Target, a bacterial SH3b domain-containing protein: MNLRTGPGIKYKVKWEYGSGFPLLILKKKGKWAQVKDFEGDTGWVYRKLLVDKPMMIVKVNKNRKNKINIRNRPGTDSKIIGKAYYGVVFATVQQKSGWVEVRHESGLQGWIKRSLLWGY

Starting design, a 73-residue minibinder: MSFEEKAERILERLGKFLERKVREGEMSKSEAFERMQRAKRYLAKLAKSSSEEAQELYAEIFQLFFLPKKRPR

Co-folded model of the target and the binder:
């Protein structure tokens, strides 16, 4: 999915998004939507490429080798079953008291602290 | 399930996932090969690890499934 400087195929592409990348729709114009991403970048995408599915992205540790924890249950005392870098995308399964159950396209499913994520 | 069965399943799942990513143009063949080689090395270490080391090794193995989803054009 291409993020363009304007609403049309003649406008330059700034970014390319992979499958499931979460975006906030700001407004719609014909076959195009103006969107904002988790880094604050704005632009225009072709509306047919947008899917109404709840998704989350890791918004912390930009430009670091640090990873966030993915846990088997909500809570900081639960078992760590995986880790993820900045910008990794998940499908949202459910949310519970400051925790989000997520599913990765690889099949990994677990809980992440909501404050580490951007999306719904 | 035995460790050997778990390792085989992990490698099979990773291989199918990486093949799909290469086919979709999200990863090069050489990067997919390198990730498979790293997975084998991590699984070999896991076979000889303590329970504490095993948790970190599993985390490193799962990192091989994750790709950034925003690229400049």
């Amino acid at each position: 999915m291409n993020l363009r400087t304007g609403p049309g195929i003649k406008y330059k592409v700034k970014w390319e998004y992979g499958s499931g990348f979460p975006l906030l729709i700001l407004k719609k114009k014909g076959k195009w939507a103006q969107v904002k991403d988790f880094e604050g970048d704005t632009g225009w995408v072709y509306r047919k490429l947008l899917v109404d599915k709840p998704m989350m992205i890791v918004k912390v540790n930009k430009n670091r080798k640090n990873k966030i924890n993915i846990r088997n249950r909500p809570g900081t005392d639960s078992k760590i079953i995986g880790k993820a870098y900045y910008g990794v995308v998940f499908a949202t399964v459910q949310q519970k008291s400051g925790w989000v159950e997520v599913r990765h396209e690889s099949g990994l499913q677990g809980w992440i602290k909501r404050s580490l994520l951007w999306g719904y | 399930m035995s460790f050997e069965e778990k390792a085989e399943r992990i490698l099979e799942r990773l291989g199918k996932f990486l093949e799909r990513k290469v086919r979709e143009g999200e990863m090069s063949k050489s990067e997919a090969f390198e990730r498979m080689q790293r997975a084998k090395r991590y699984l070999a270490k896991l076979a000889k690890s303590s329970s504490e080391e095993a948790q970190e090794l599993y985390a490193e193995i799962f990192q091989l499934f994750f790709l950034p989803k925003k690229r400049p054009r």

The site spanned several strands and loops of the target. Helix 3 of the binder lay against target K67 and the stretch from I80 to Y85, while helix 1 met target E105 and S106. From the loop after helix 3, binder F66 reached into a largely hydrophobic patch formed by target I70, A84, V88, H104 and L108. The binder's tail then ran as a short strand along target K14 to G18, near the acidic D37, E39 and D41. All structures and binding effects described here were computed, and none was measured experimentally.

The first trial made S49D in the starting design, which served as the initial baseline, and the predicted effect was strongly negative. Binder S49 sat in a loop with no persistent target contact, yet the variant could not be placed reliably on the target. The contacts did not explain this result.

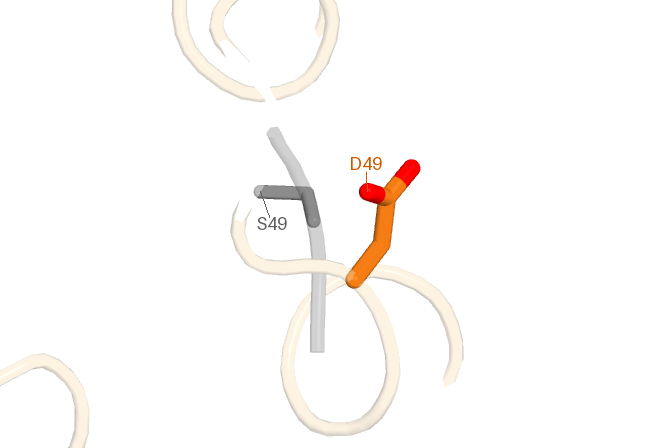
Close-up of binder S49D, with the old side chain gray and the new one orange; target residues, blue in close-ups, are too distant to appear. The close-ups each come from a single predicted structure, whose polar contacts are dashed; only those that persist from model to model count as bonds in the text.

In helix 3, E56W had a neutral predicted effect and was not kept. The glutamate had formed a salt bridge with target K83, whereas the tryptophan only grazed target K67. Giving up the bridge for so little in return suggested that it was dispensable in this design.

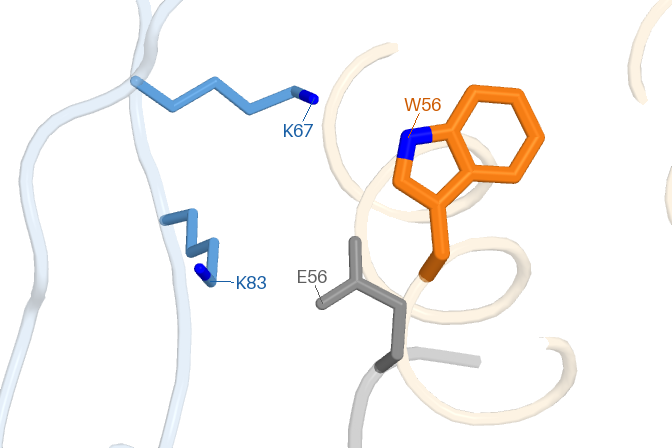
Binder E56W with target K67 and K83.

The predicted effect of F62M+Q63E+K69G was positive, and this variant became the baseline. In helix 3, M62 rested against target L108, where F62 had made no lasting contact. Binder Q63 had touched target K67 and Y85 and hydrogen-bonded to the K83 backbone; E63 lay against K83 and Y85, placing a negative charge in a region with lysines.

In the following loop, binder G69 gave up the lysine's packing against target G18, F21 and V89, its hydrogen bond to S19 and its salt bridge with E105. It retained the backbone hydrogen bond with target G18 and added one with G87. Glycine can adopt backbone angles unfavorable to other residues, which may have helped the loop fit, but the gain could not be assigned to any single mutation.

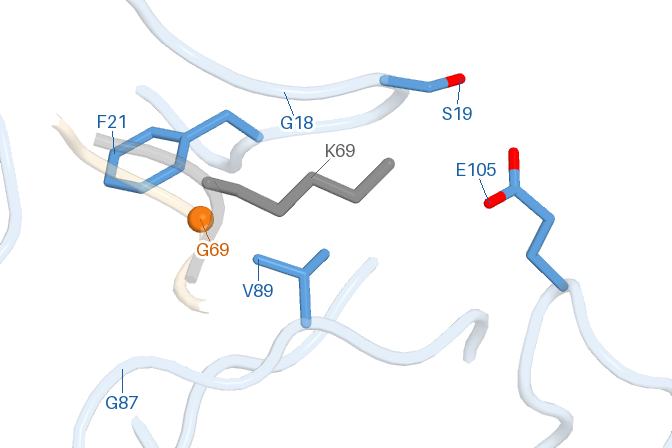
Binder K69G with target G18, S19, F21, G87, V89 and E105.

On this baseline, E56N had a negative predicted effect. The salt bridge to target K83 disappeared, and the shorter, uncharged asparagine found no regular partner. Lost charge attraction may have contributed, but it was an incomplete explanation, since tryptophan had removed the same bridge from the starting design without evident cost.

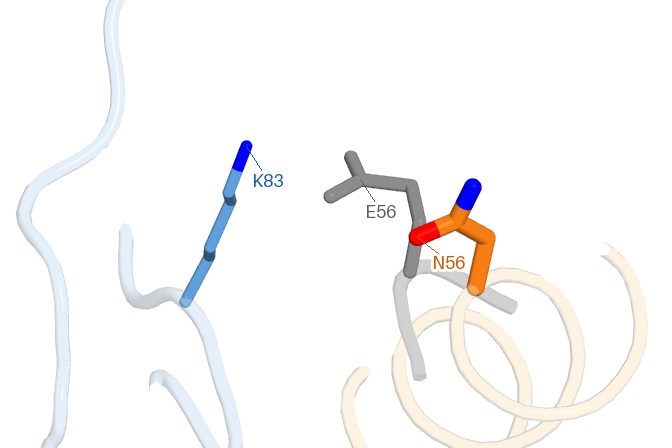
Binder E56N with target K83.

For Y58H+E63D+P72L, the predicted effect was negative. Binder position 58 in helix 3 only brushed target I81 with either side chain, and L72 in the strand lay against target W15 as the proline had. Binder D63 stayed against target Y85 but exchanged K83 for K67, with which it formed a salt bridge. No clear loss of contact accounted for the decline, and the contributions of the mutations could not be separated.

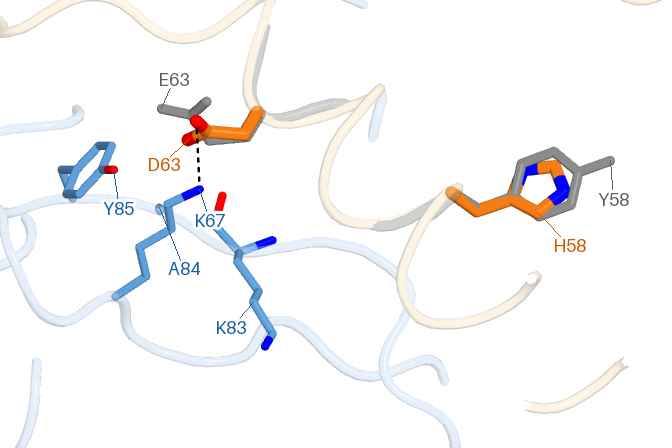
Binder E63D+Y58H with target K67, K83, A84 and Y85.

K21R, in helix 1, gave a negative predicted effect. Both lysine and arginine formed a salt bridge with target E105, and elsewhere binder R71 gained packing against target E16. The contacts therefore offered no reason for the result, although they showed that preserving a charge pair did not ensure an equivalent design.

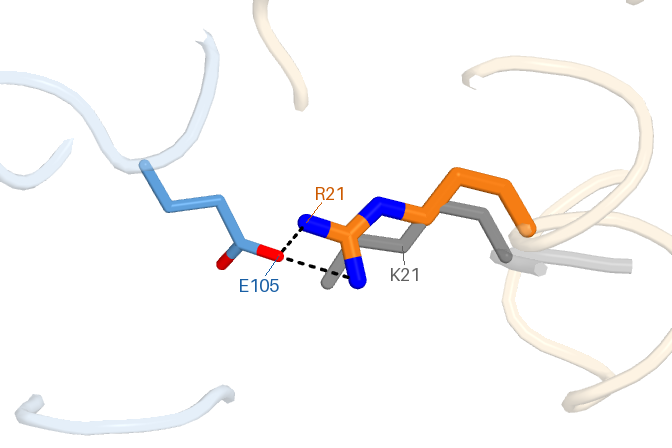
Binder K21R with target E105.

With A59I in helix 3, the predicted effect was positive, and the mutation joined F62M+Q63E+K69G in the baseline. In the preceding baseline, alanine had touched only target G82; isoleucine extended across I80, I81, G82 and K83. Its larger, branched hydrophobic side chain probably covered surface left open by the target's glycine. Binder Q55 also regained a hydrogen bond to the backbone of target I80. The improvement came despite the loss of binder E56's salt bridge and F66's packing with target K83, and of M62's contact with target L108.

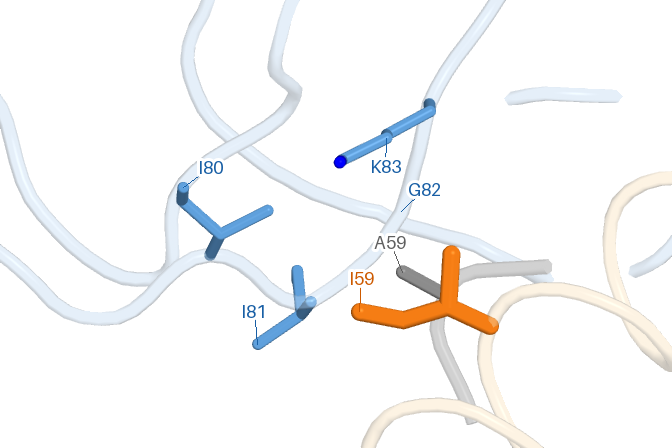
Binder A59I with target I80, I81, G82 and K83.

The strand mutation R71F had a strongly negative predicted effect. Arginine had engaged target E16 through both a backbone hydrogen bond and a salt bridge, and phenylalanine preserved only the former. This implied that strand pairing alone was insufficient here, and that a positive side chain opposite the glutamate mattered to predicted binding.

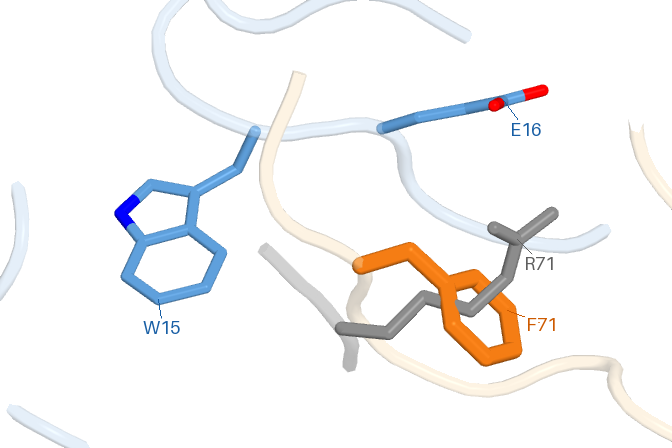
Binder R71F with target W15 and E16.

At the adjacent position, P72R was predicted to be neutral, leaving the baseline unchanged. Arginine lay against target W15, as proline and leucine had done. That contact apparently did not require the proline ring, perhaps because each residue offered aliphatic carbons to the tryptophan.

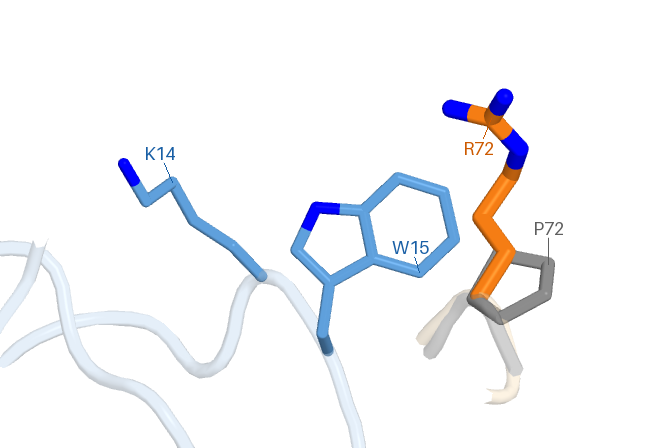
Binder P72R with target K14 and W15.

Made alone, E63D produced a strongly negative predicted effect. In the current baseline, binder E63 lay against target K67 and formed a salt bridge with it. D63 held no consistent target contact, and binder E60 paired with K67 instead. Aspartate is one methylene shorter, so reach and geometry plausibly mattered beyond charge. It had reached K67 in Y58H+E63D+P72L, on an earlier baseline, but neither variant containing it matched its glutamate counterpart.

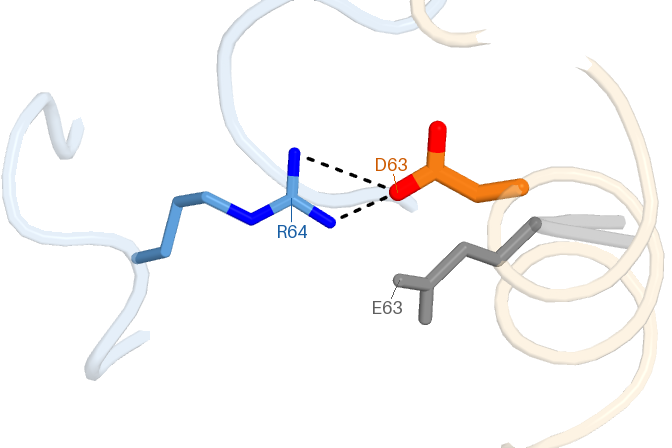
Binder E63D with target R64, the old binder being superimposed on the new pose.

Together, F3T+F33K+F66M had a neutral predicted effect and were not carried forward. Binder positions 3 and 33, in helices 1 and 2, had no sustained target contact before or after. Binder F66 had packed against target I70, A84, Y85, V88, H104 and L108, with a backbone hydrogen bond to Y85, while M66 retained only V88 and H104. The patch seemed to tolerate another hydrophobic residue, although compensation by the other mutations could not be excluded.

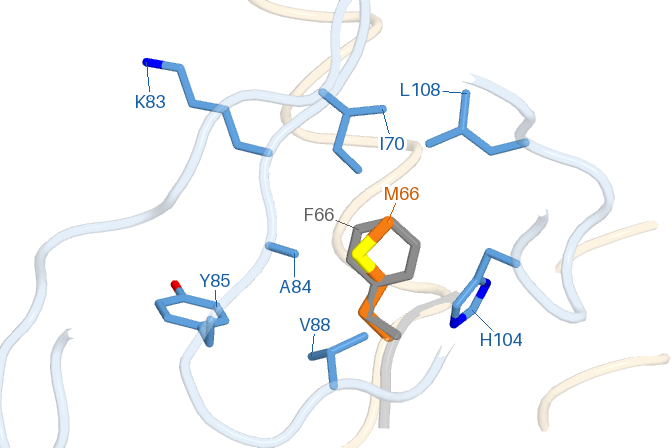
Binder F66M with target I70, K83, A84, Y85, V88, H104 and L108.

The predicted effect of E52K+F65A+F66M was negative. Binder position 52 in helix 3 remained without a stable partner, and this time M66 kept most of the hydrophobic patch. Binder F65 had rested on target S106, whereas A65 only skimmed H104 and S106. Elsewhere, binder R13 lost its hydrogen bond to target S106 and R73 its packing against target E16, while E60 gained a salt bridge with target K67. Because F66M had appeared in a neutral combination, reduced coverage of S106 was a plausible cause, but F65A was not tested alone.

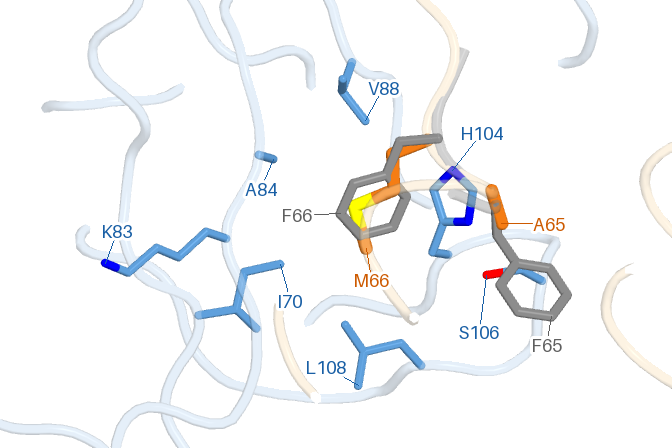
Binder F66M+F65A with target I70, A84, V88, H104, S106 and L108.

K70R, in the strand, was neutral in its predicted effect, so the lysine stayed. Both side chains lay against target W15, Y17 and F21 and formed salt bridges with D37, E39 and D41. Arginine's additional packing against target F38 and E39 brought no evident benefit. Either long, cationic residue appeared suited to crossing the aromatic surface and reaching the acidic cluster.

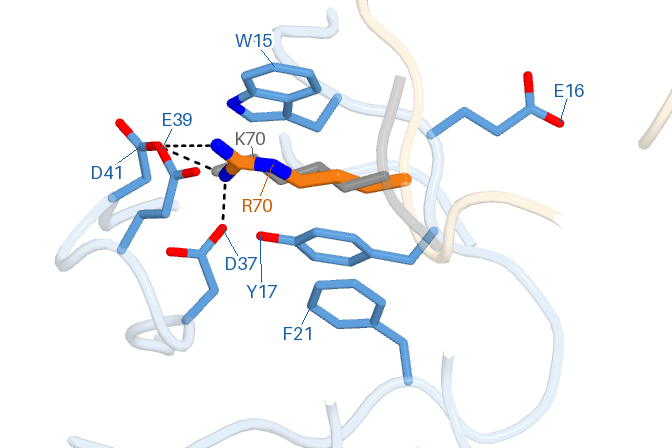
Binder K70R with target W15, Y17, F21, D37, E39 and D41.

A strongly negative predicted effect followed from F17K+K21T+L67I. In helix 1, F17 had packed against target E105 and K21 had formed a salt bridge with it, while binder loop residue L67 lightly touched target Y85, G87 and V88. The variant had no dependable modelled placement, so its contacts were unknown. Disruption around E105 was one possible explanation.

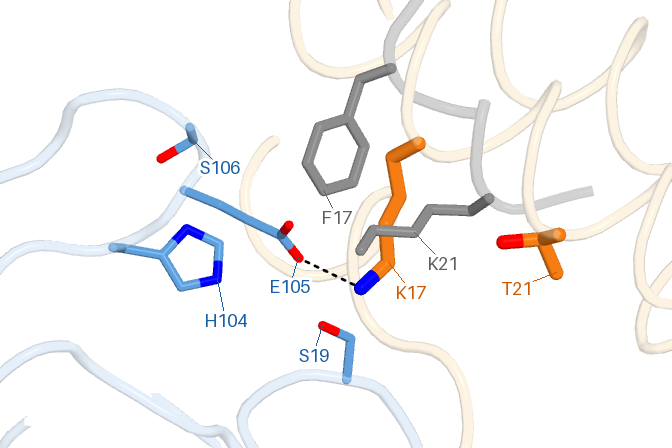
Binder F17K+K21T with target S19, H104, E105 and S106.

For R13Q+R20Y+R71Y, the predicted effect was strongly negative. Binder R13 had hydrogen-bonded to the backbone of target S106, and R20 and R71 had formed salt bridges with target E105 and E16, respectively. Without these arginines, the binder's position on the target was uncertain. The result agreed with the cost of R71F, although the helix 1 mutations may also have contributed.

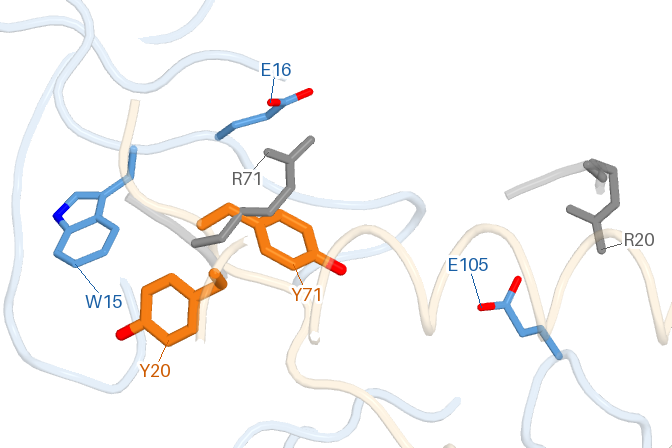
Binder R71Y+R20Y with target W15, E16 and E105.

Q55D+I59W+K70E had a strongly negative predicted effect, and no trustworthy bound arrangement emerged. In the baseline, Q55 had bonded to the backbone of target I80, I59 had covered target I80 to K83, and K70 had paired with target D37, E39 and D41. Glutamate would be expected to repel that acidic cluster, tryptophan might have been too bulky, and aspartate lacks glutamine's side-chain hydrogen bond donor. The trial did not distinguish among these possibilities.

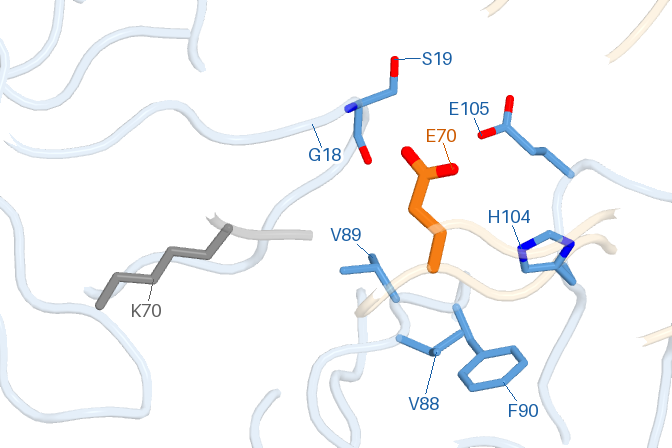
Binder K70E, with the variant superimposed on the earlier design's pose, shown with target G18, S19, V88, V89, F90, H104 and E105.

The best design carried F62M+Q63E+K69G+A59I, whose combined predicted effect relative to the start was strongly positive, and its interface was modelled with confidence.

Final design: MSFEEKAERILERLGKFLERKVREGEMSKSEAFERMQRAKRYLAKLAKSSSEEAQELYIEIMELFFLPGKRPR

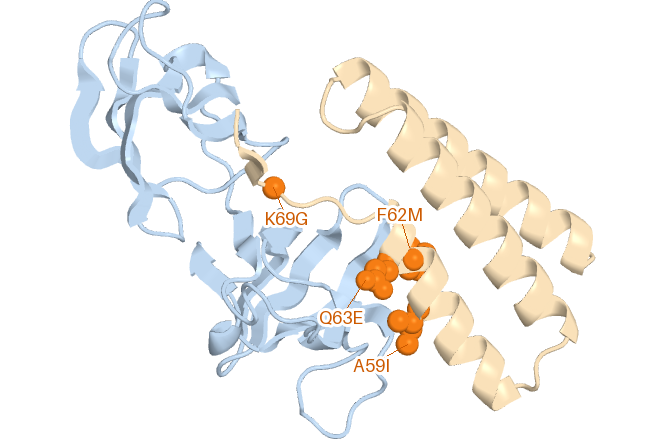
The final complex, with the target pale blue, the binder pale orange and the side chains that differ from the start as orange spheres.

Overall, the predictions favored a binder strand paired with the target's backbone and bearing positive side chains: lysine or arginine at position 70 for target D37, E39 and D41, and arginine at 71 for target E16. In helix 3, they favored isoleucine at 59 over target I80 to K83, and glutamate at 63 beside target K67. Binder position 66 suited a large hydrophobic residue, while glycine at 69 and methionine at 62 were supported only as part of a combination. Binder R13, F17, R20, K21 and F65 covered target E105 and S106 and appeared worth preserving, although only K21 was tested alone. Position 72 was more permissive.

The predictions disfavored an aromatic residue at binder position 71, aspartate at 63 or 49, arginine at 21 and asparagine at 56. They also weighed against combinations that stripped the contacts around target E105 and S106 or reversed the charge at binder position 70.